Substitutions in a minibinder against a Pedobacter BLUF domain-containing protein

The target is a BLUF domain-containing protein from Pedobacter.

Target sequence: MYYLIYFAYESSPFTPTGLEELLVQARDKNAKYNVTGKLLYVEGTFIQLLEGDKEAVKHIFSSIEKDKRIIALKVVIEGPAKTRYFPDWSMAYEKISLADINQMEQCEHPGVKEYLKNATPFRLIKLIANNPLL

Starting binder sequence: SSALSPAVRARMLRRAERRKSLPPPDENREPTKEQKEAVLRTLGRNQGSMEAYMEVFETFEDAGFSFDQIDTAIKEALFALAQ

Co-folded model of the target and the binder:
């Protein structure tokens, strides 16, 4: 099995309705290809884990690369995986703030961009899991 | 939050319980040459596998390293592998 973690920025600010439409579309497509995972929305930034068969994940990701609603997409890490973190969710979703990240890490970051610039794959996995015991 | 698989959550709970029995990390201690080589082998052999990252983290945590020390070791290994 395969996983991929990327981040990207919104091209323009999402309205709540616009974000809902993105979520519905993404969930439908992911379910069709048996792709699971979680999407974080952090102050205009998307951070997503995709899980599934390698070719299915790559197919979904190629669709994401073409989506005009996001820009400056960067793949942080991809590779093999033995287990799914979110096996029951075509896309789990969470909206968090920089303040939430600061509290979880007990550290003040100057912004989401600076956080992502210095984040390792492991830090992003920990954030996506959003488990205080990790 | 509750979206995380039960098996993954259970592993994280066991990890947290193990952490309670570990002494506080010594931030001045560096990984040994052998430990650094093991990180390179684990990450290089597995081509970024999810399990490889978790293995490195758990092994170094059991050895008494802090999250920041482990993160630094991972960054250094990824840099070396990119050379």
């Amino acid at each position: 099995m395969y996983y991929l973690i990327y981040f990207a920025y919104e091209s323009s600010p999402f309205t709540p309705t616009g974000l809902e439409e993105l979520l519905v579309q993404a969930r439908d497509k992911n379910a069709k290809y048996n792709v699971t995972g979680k999407l974080l929305y952090v102050e205009g930034t998307f951070i997503q884990l995709l899980e599934g068969d390698k070719e299915a994940v790559k197919h979904i990701f190629s669709s994401i690369e073409k989506d005009k609603r996001i820009i400056a997409l960067k793949v942080v890490i991809e590779g093999p995986a033995k287990t799914r973190y979110f096996p029951d969710w075509s896309m789990a979703y969470e909206k968090i703030s920089l303040a939430d990240i600061n509290q979880m890490e007990q550290c003040e970051h100057p912004g989401v961009k600076e956080y992502l610039k210095n984040a390792t794959p492991f830090r992003l996995i920990k954030l996506i899991a959003n488990n205080p015991l990790l | 939050s509750s979206a995380l698989s039960p098996a993954v959550r259970a592993r994280m709970l066991r990890r947290a319980e193990r952490r309670k029995s570990l002494p506080p990390p010594d931030e001045n201690r560096e990984p040994t040459k052998e430990q650094k080589e093991a990180v390179l082998r684990t990450l290089g052999r597995n081509q970024g596998s999810m399990e490889a990252y978790m293995e490195v983290f758990e092994t170094f945590e059991d050895a008494g390293f802090s999250f920041d020390q482990i993160d630094t070791a991972i960054k250094e290994a990824l840099f070396a592998l990119a050379q």

Every structure and binding outcome described here is a computational prediction, not a measurement.

The first design makes L4K, A16S and F57H in the starting binder, our initial reference, and underperforms it in silico. In the binder's N-terminal loop, Leu4 lies against target Tyr85, Phe86 and Ala129, and lysine loses Tyr85. Ser16 in helix 1 gives up target Leu133, while His57 in helix 3 still meets target Phe122. Making these nonpolar contacts more polar is a plausible cost.

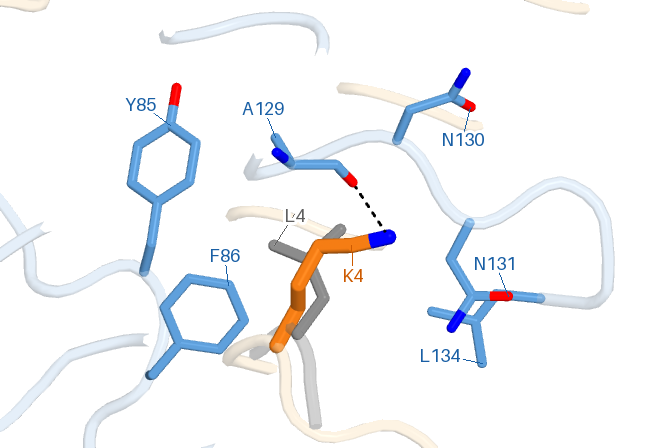
L4K near target Tyr85, Phe86 and Ala129, with the old side chain gray, the new one orange and target residues blue. Only one of the repeated predictions is pictured each time, with dashes for its possible hydrogen bonds; the discussion ignores those that don't recur across predictions.

With L4F, M12I and Y53F, the predicted effect is strongly negative. The binder's Phe4 adds a contact with target Asn131, Ile12 in helix 1 loses one, and Phe53 in helix 3 keeps the tyrosine's partners. Such small changes do not explain the size of the drop.

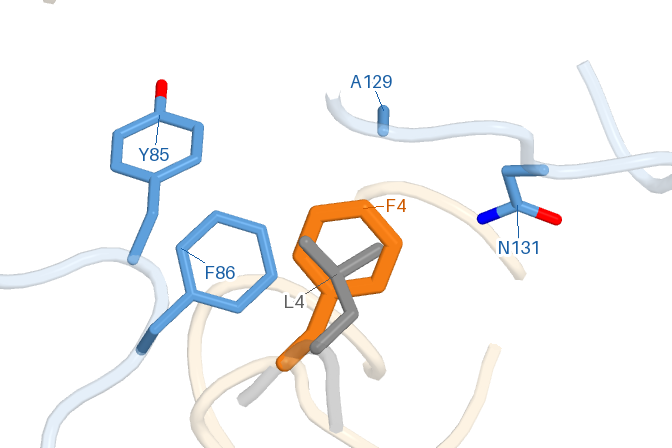
L4F among target Tyr85, Phe86, Ala129 and Asn131.

A design carrying L4A, L13Y and Y53Q is less likely to bind, by the model. The binder's short Ala4 reaches only target Phe86, and Tyr13 loses target Leu133. Binder Gln53 trades packing against target Ile77 and Pro121 for hydrogen bonds to Tyr3 and the Phe122 backbone, which may not repay the lost nonpolar contact.

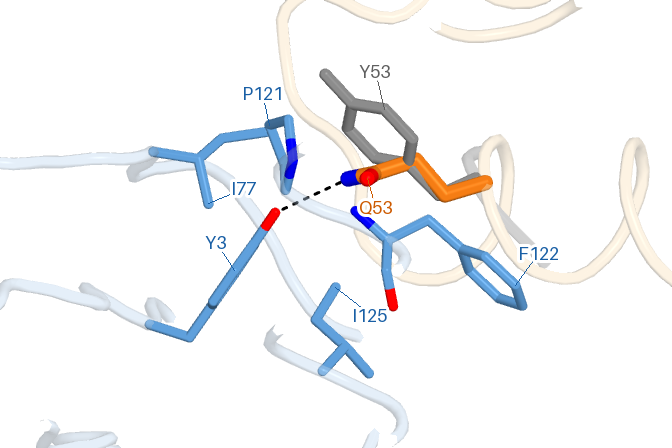
Y53Q with target Tyr3, Ile77, Pro121 and Phe122.

Combining V8F, M12V and S49V gives a design that greatly underperforms in silico. In the reference, binder Val8 rests on target Tyr85, Met12 on target Asn131 and Leu134, and the loop residue Ser49 on target Pro80. The variant cannot be placed reliably, so crowding by its bulky Phe8 is only a guess.

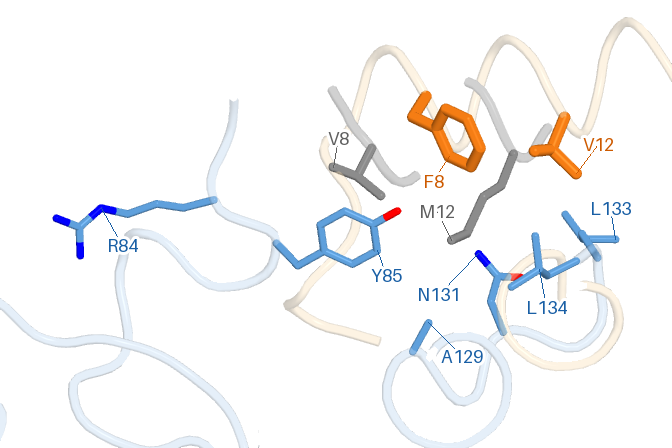
M12V and V8F near target Tyr85, Asn131 and Leu134, with the variant laid onto the earlier pose.

The single substitution F67D has a positive predicted effect. In binder helix 4, Phe67 lies against target Phe122, Arg123 and Lys126, the latter two positively charged. Aspartate keeps the Phe122 contact and forms a salt bridge with Lys126, while binder Ile70 also settles against Phe122. A negative charge appears to suit this basic patch better than an aromatic ring. This design becomes the reference.

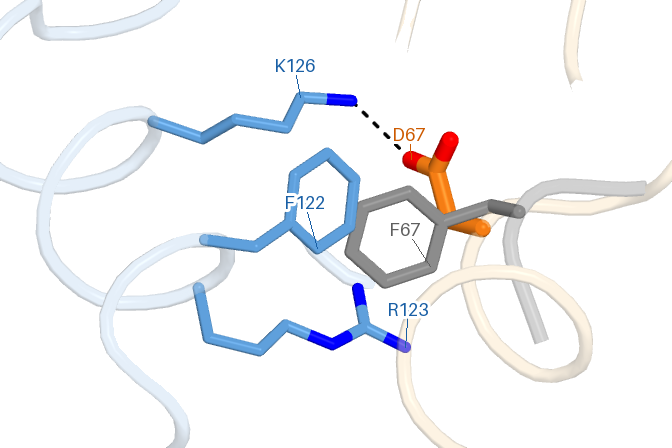
F67D beside target Phe122, Arg123 and Lys126.

Adding L13A, E51K and F57I makes binding much less likely, by the model. Glu51 in binder helix 3 sits against target Ala81 and Lys82 and hydrogen bonds to the Lys82 backbone. Lysine loses these contacts, perhaps through charge repulsion. Binder Ala13 leaves target Leu133, and Ile57 meets target Lys126 instead of Phe122. The whole binder shifts, losing part of its N-terminal contact.

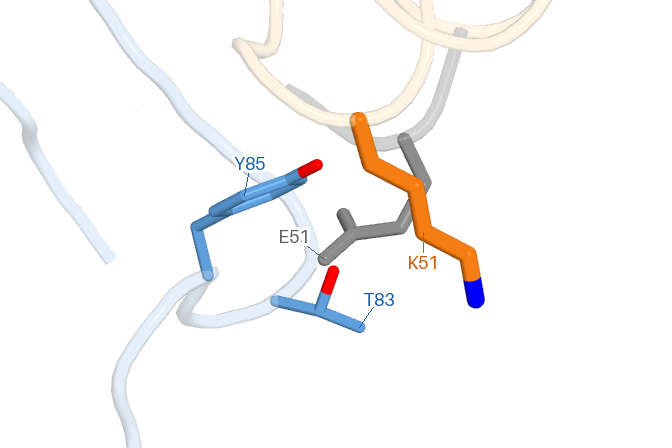
E51K near target Thr83 and Tyr85, with the old binder laid onto the new pose.

The design with L4F, E51R and D67M underperforms the reference in silico. Binder Met67 cannot keep the salt bridge to target Lys126, and Phe4 retains only target Phe86. Binder Arg51 finds hydrogen bonds to target Thr83 and the Arg84 backbone, but the pose moves and binder Ser5 loses its backbone hydrogen bond with target Tyr85. The new bonds apparently do not make up for the old.

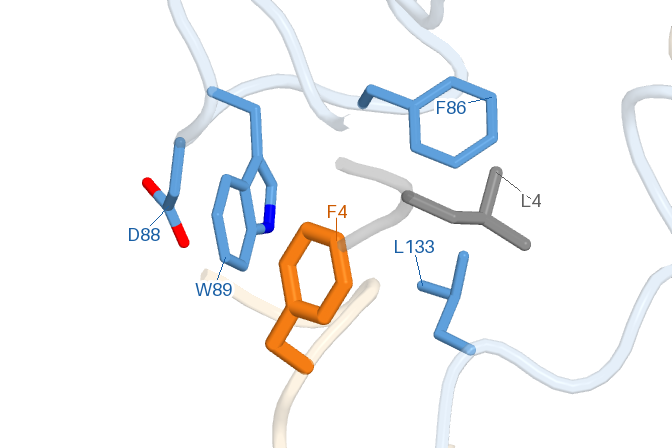
L4F near target Phe86 and Trp89, with the old binder laid onto the new pose.

For M12I, L13K and F57Y, the predicted effect is negative. Binder Met12 lies against target Ala129 and Pro132 in the current reference, whereas isoleucine only grazes Ala129. Binder Lys13 loses target Leu133. Although Tyr57 keeps target Phe122 and adds a hydrogen bond to Lys126, the losses along helix 1 may outweigh it.

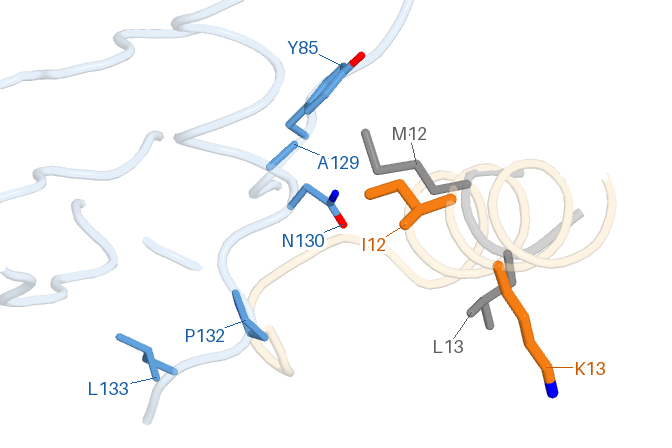
M12I and L13K near target Ala129, Pro132 and Leu133.

On its own, Y53F is about neutral in silico, and the reference stays. With or without its hydroxyl, the binder's ring rests on target Ile77 and Pro121, suggesting that the ring does the work. It also hints that the earlier drop with L4F, M12I and Y53F owes more to the other two substitutions.

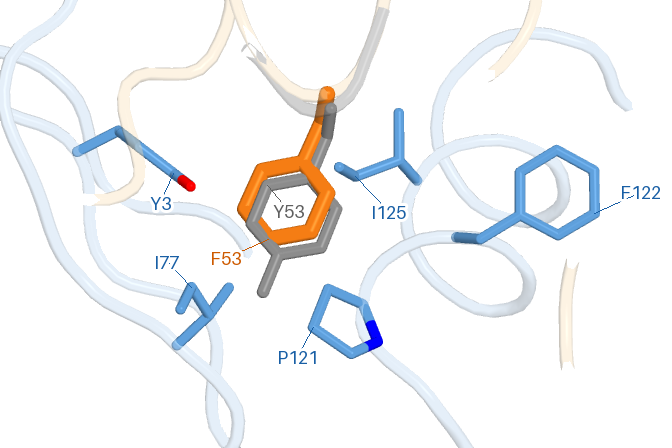
Y53F with target Ile77, Pro121 and Ile125.

Together, D68S, K75D and L78M in helix 4 leave the design less likely to bind, by the model. Binder Ser68 loses the salt bridge to target Arg123, the short Asp75 loses lysine's hydrogen bond to the target Asn118 backbone, and Met78 comes away from target Pro121. Any of these losses could contribute.

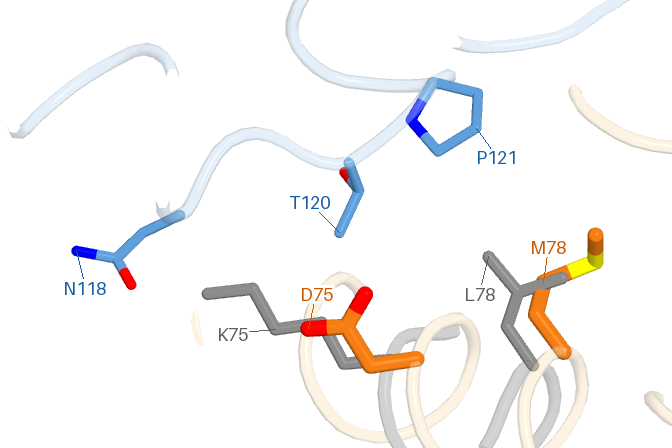
K75D and L78M near target Asn118, Thr120 and Pro121.

The substitutions S1T, L4F and V8M have a strongly negative predicted effect. The binder's first residue has little contact to lose, and Met8 still meets target Tyr85. Binder Phe4 loses Tyr85, however, and the distant Lys75 loses its hydrogen bond to target Asn118. Every design replacing Leu4 has so far fared worse, though none changes it alone.

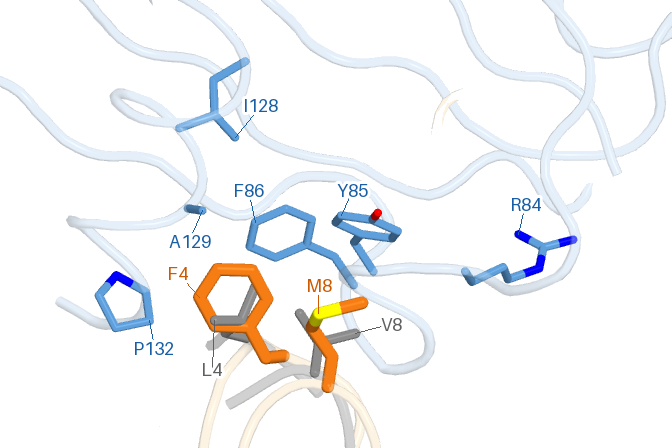
L4F and V8M beside target Tyr85, Phe86 and Ala129.

A design with M12F, R19I and Y53F outperforms the reference in silico. Binder Phe12 keeps target Ala129 and exchanges Pro132 for the aromatic Tyr85. In helix 1, Ile19 makes no lasting contact but removes a positive charge near target Lys126. Since Y53F alone is neutral, the gain probably comes from the new ring packing, the relieved repulsion or both. All three substitutions carry forward into the new reference.

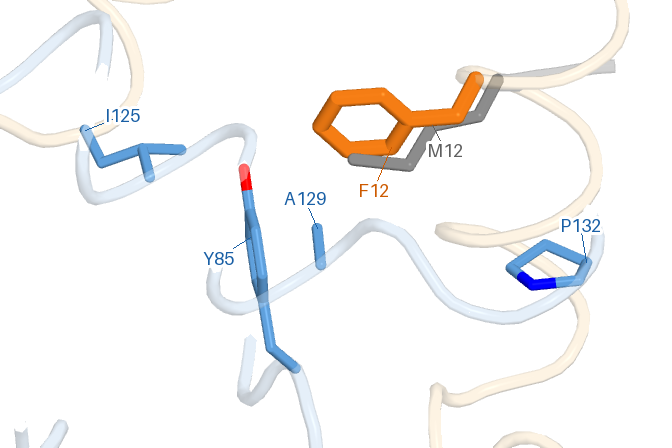
M12F among target Tyr85, Ile125, Ala129 and Pro132.

By the model, E51Y, F57R and E61D in helix 3 make binding far less likely. No trustworthy pose emerges, so only the old contacts offer clues. Binder Glu51 engages target Ala81 and Lys82, Phe57 covers target Phe122 and Ile125, and Glu61 just brushes target Lys126. Arginine at 57 would put a charge on a nonpolar surface, a likely mismatch.

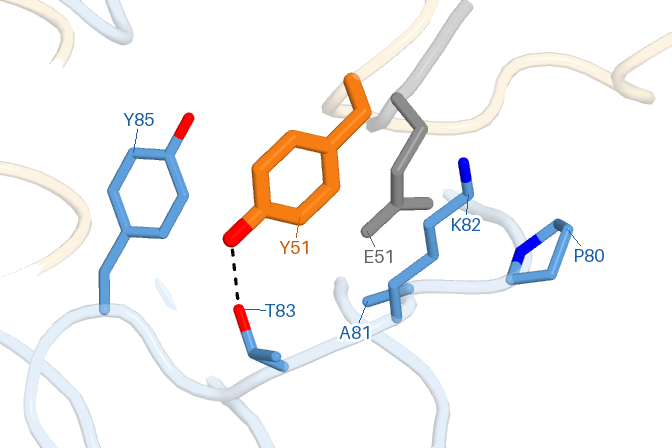
E51Y near target Ala81, Lys82 and Tyr85.

With R9A, F57M and D67E, the design underperforms in silico. Binder position 9, in helix 1, has no stable contact before or after. Glu67 preserves the salt bridges that Asp67 now makes with both target Arg123 and Lys126. Binder Met57 keeps target Phe122 but loses Ile125, making the missing ring the likeliest cause.

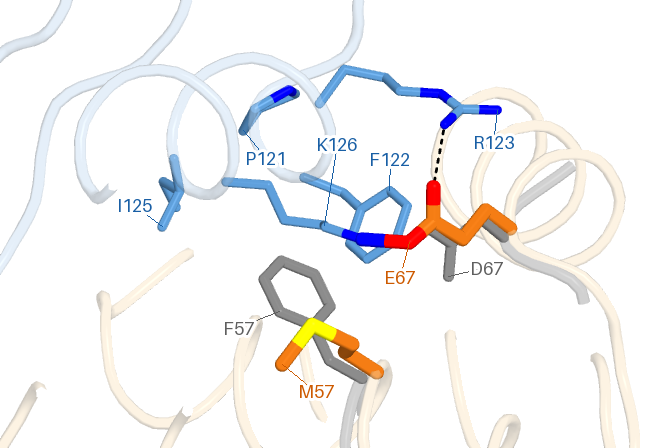
D67E and F57M with target Phe122, Arg123, Ile125 and Lys126.

The predicted effect of R9L, F53L and M54F is strongly negative. Binder Leu9 gains target Asn131, but Leu53 holds only target Ile77, without Pro121, and Phe54 hardly engages the target. Binder Asp67 also loses its salt bridge to target Arg123. Leucine may be too small to span the surface that a ring covers at 53.

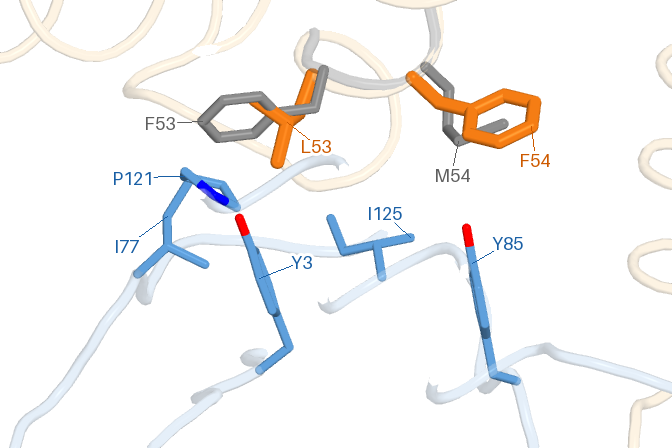
F53L and M54F near target Ile77, Tyr85 and Pro121.

A design bearing V8L, F12R and D67E is much less likely to bind, by the model. Binder Leu8 keeps target Tyr85, and Glu67 keeps both salt bridges. Binder Arg12 swaps packing on target Tyr85 and Ala129 for hydrogen bonds to Asn130 and the Ala129 backbone. These may not cover the cost of drawing a charged group out of water.

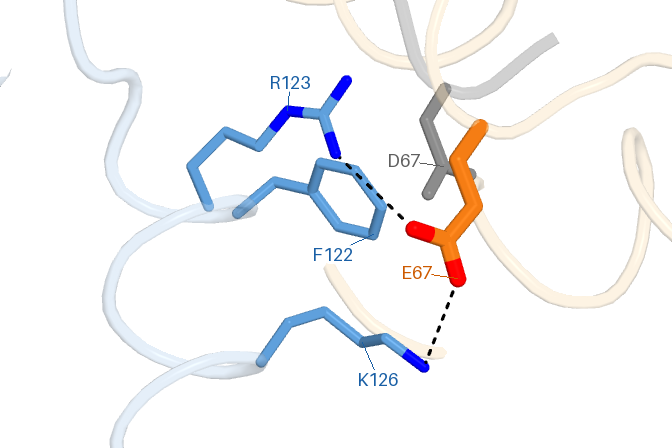
D67E beside target Phe122, Arg123 and Lys126.

The lone substitution I74P greatly underperforms in silico. Binder Ile74 only skims target Thr120, Pro121 and Phe122, but it sits within helix 4, where proline cannot donate the usual backbone hydrogen bond. A distorted helix could explain the wider damage: binder Phe57, Asp67 and Leu78 lose target Ile125, Arg123 and Pro121, respectively.

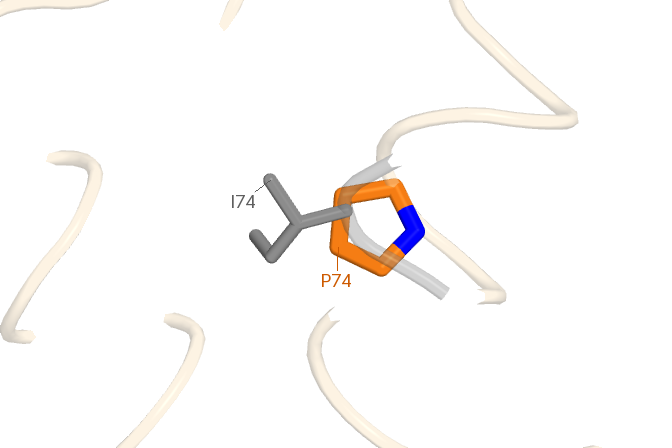
I74P with the old binder laid onto the new pose and no target residue close enough to draw.

For F12Q, G48Y and D67E, the predicted effect is positive. Binder Gln12 hydrogen bonds to the target Ala129 backbone and touches Leu134 without bringing a charge. In the loop before helix 3, Tyr48 keeps glycine's backbone hydrogen bond to target Tyr3 and adds a ring against Ile77. Binder Glu67 retains both salt bridges. The added packing and hydrogen bond may both help, though neither is isolated. This design becomes the reference.

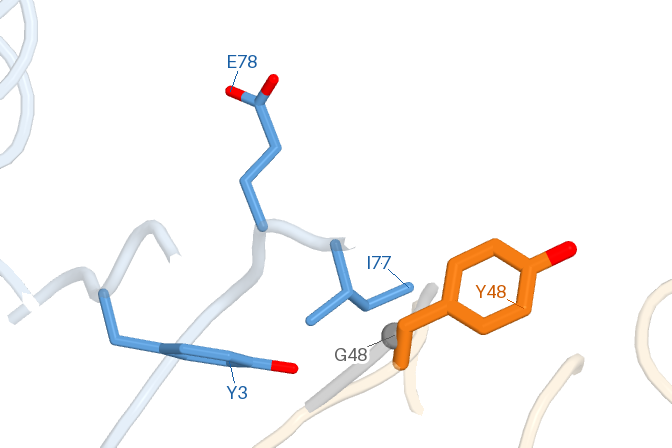
G48Y with target Tyr3, Ile77 and Glu78.

Introducing Q12R, S49T and D68H makes binding far less likely, by the model. Binder Arg12 loses glutamine's contacts and brings a positive charge near target Lys126, while His68 gives up the salt bridge to target Arg123. Binder Thr49 stays on target Pro80. A poorer charge match with the basic patch is the probable explanation.

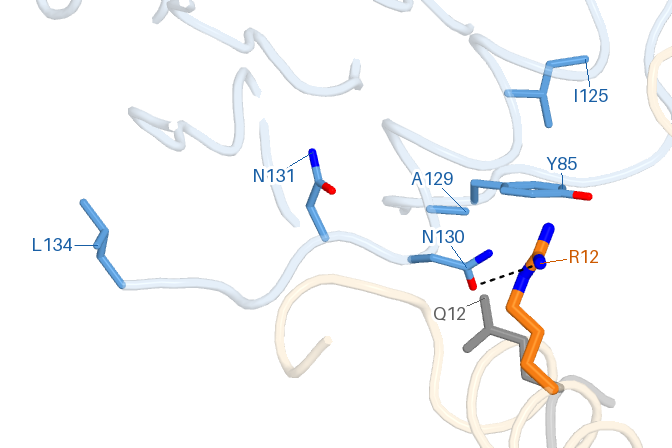
Q12R near target Tyr85, Ala129 and Leu134.

The best design overall carries M12Q, R19I, G48Y, Y53F and F67E relative to the starting binder, which it greatly outperforms in silico, and its interface is predicted with confidence.

Final binder sequence: SSALSPAVRARQLRRAERIKSLPPPDENREPTKEQKEAVLRTLGRNQYSMEAFMEVFETFEDAGFSEDQIDTAIKEALFALAQ

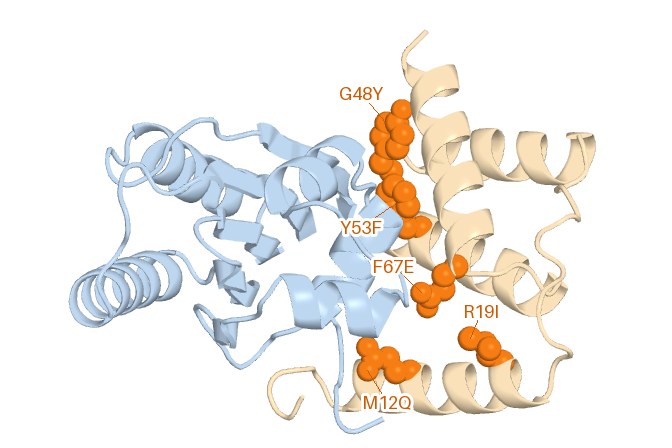
The final complex, with the target pale blue, the binder pale orange and side chains that differ from the start as orange spheres.

The predictions favor a binder that covers the target's nonpolar surface and answers its positive charges. At the center, they favor aromatic rings at binder positions 53 and 57, over target Ile77, Pro121, Phe122 and Ile125. Tyrosine or phenylalanine serves at 53, while every design replacing Phe57 fares worse. Binder Tyr48 extends this cover. Binder Met50, never varied, lies against target Tyr3, Tyr85 and Ile125, and neighboring Glu51 bonds to the target Lys82 backbone.

Opposite target Arg123 and Lys126, the predictions favor acidic side chains at binder positions 67, 68 and 71, with the clearest evidence at 67. Around target Tyr85 and Phe86, they favor keeping the binder's modestly sized Leu4 and Val8 and the backbone hydrogen bond of Ser5. Further along helix 1, position 12 accepts phenylalanine or glutamine, and Leu13 supplies a nonpolar contact.

The changes to avoid, by the model, are positive charge at binder positions 12 and 51, loss of the helix 4 salt bridges, smaller or more polar replacements for the central rings, and proline at 74. Apart from the proline, these warnings come from designs with several substitutions, so they are patterns rather than isolated effects.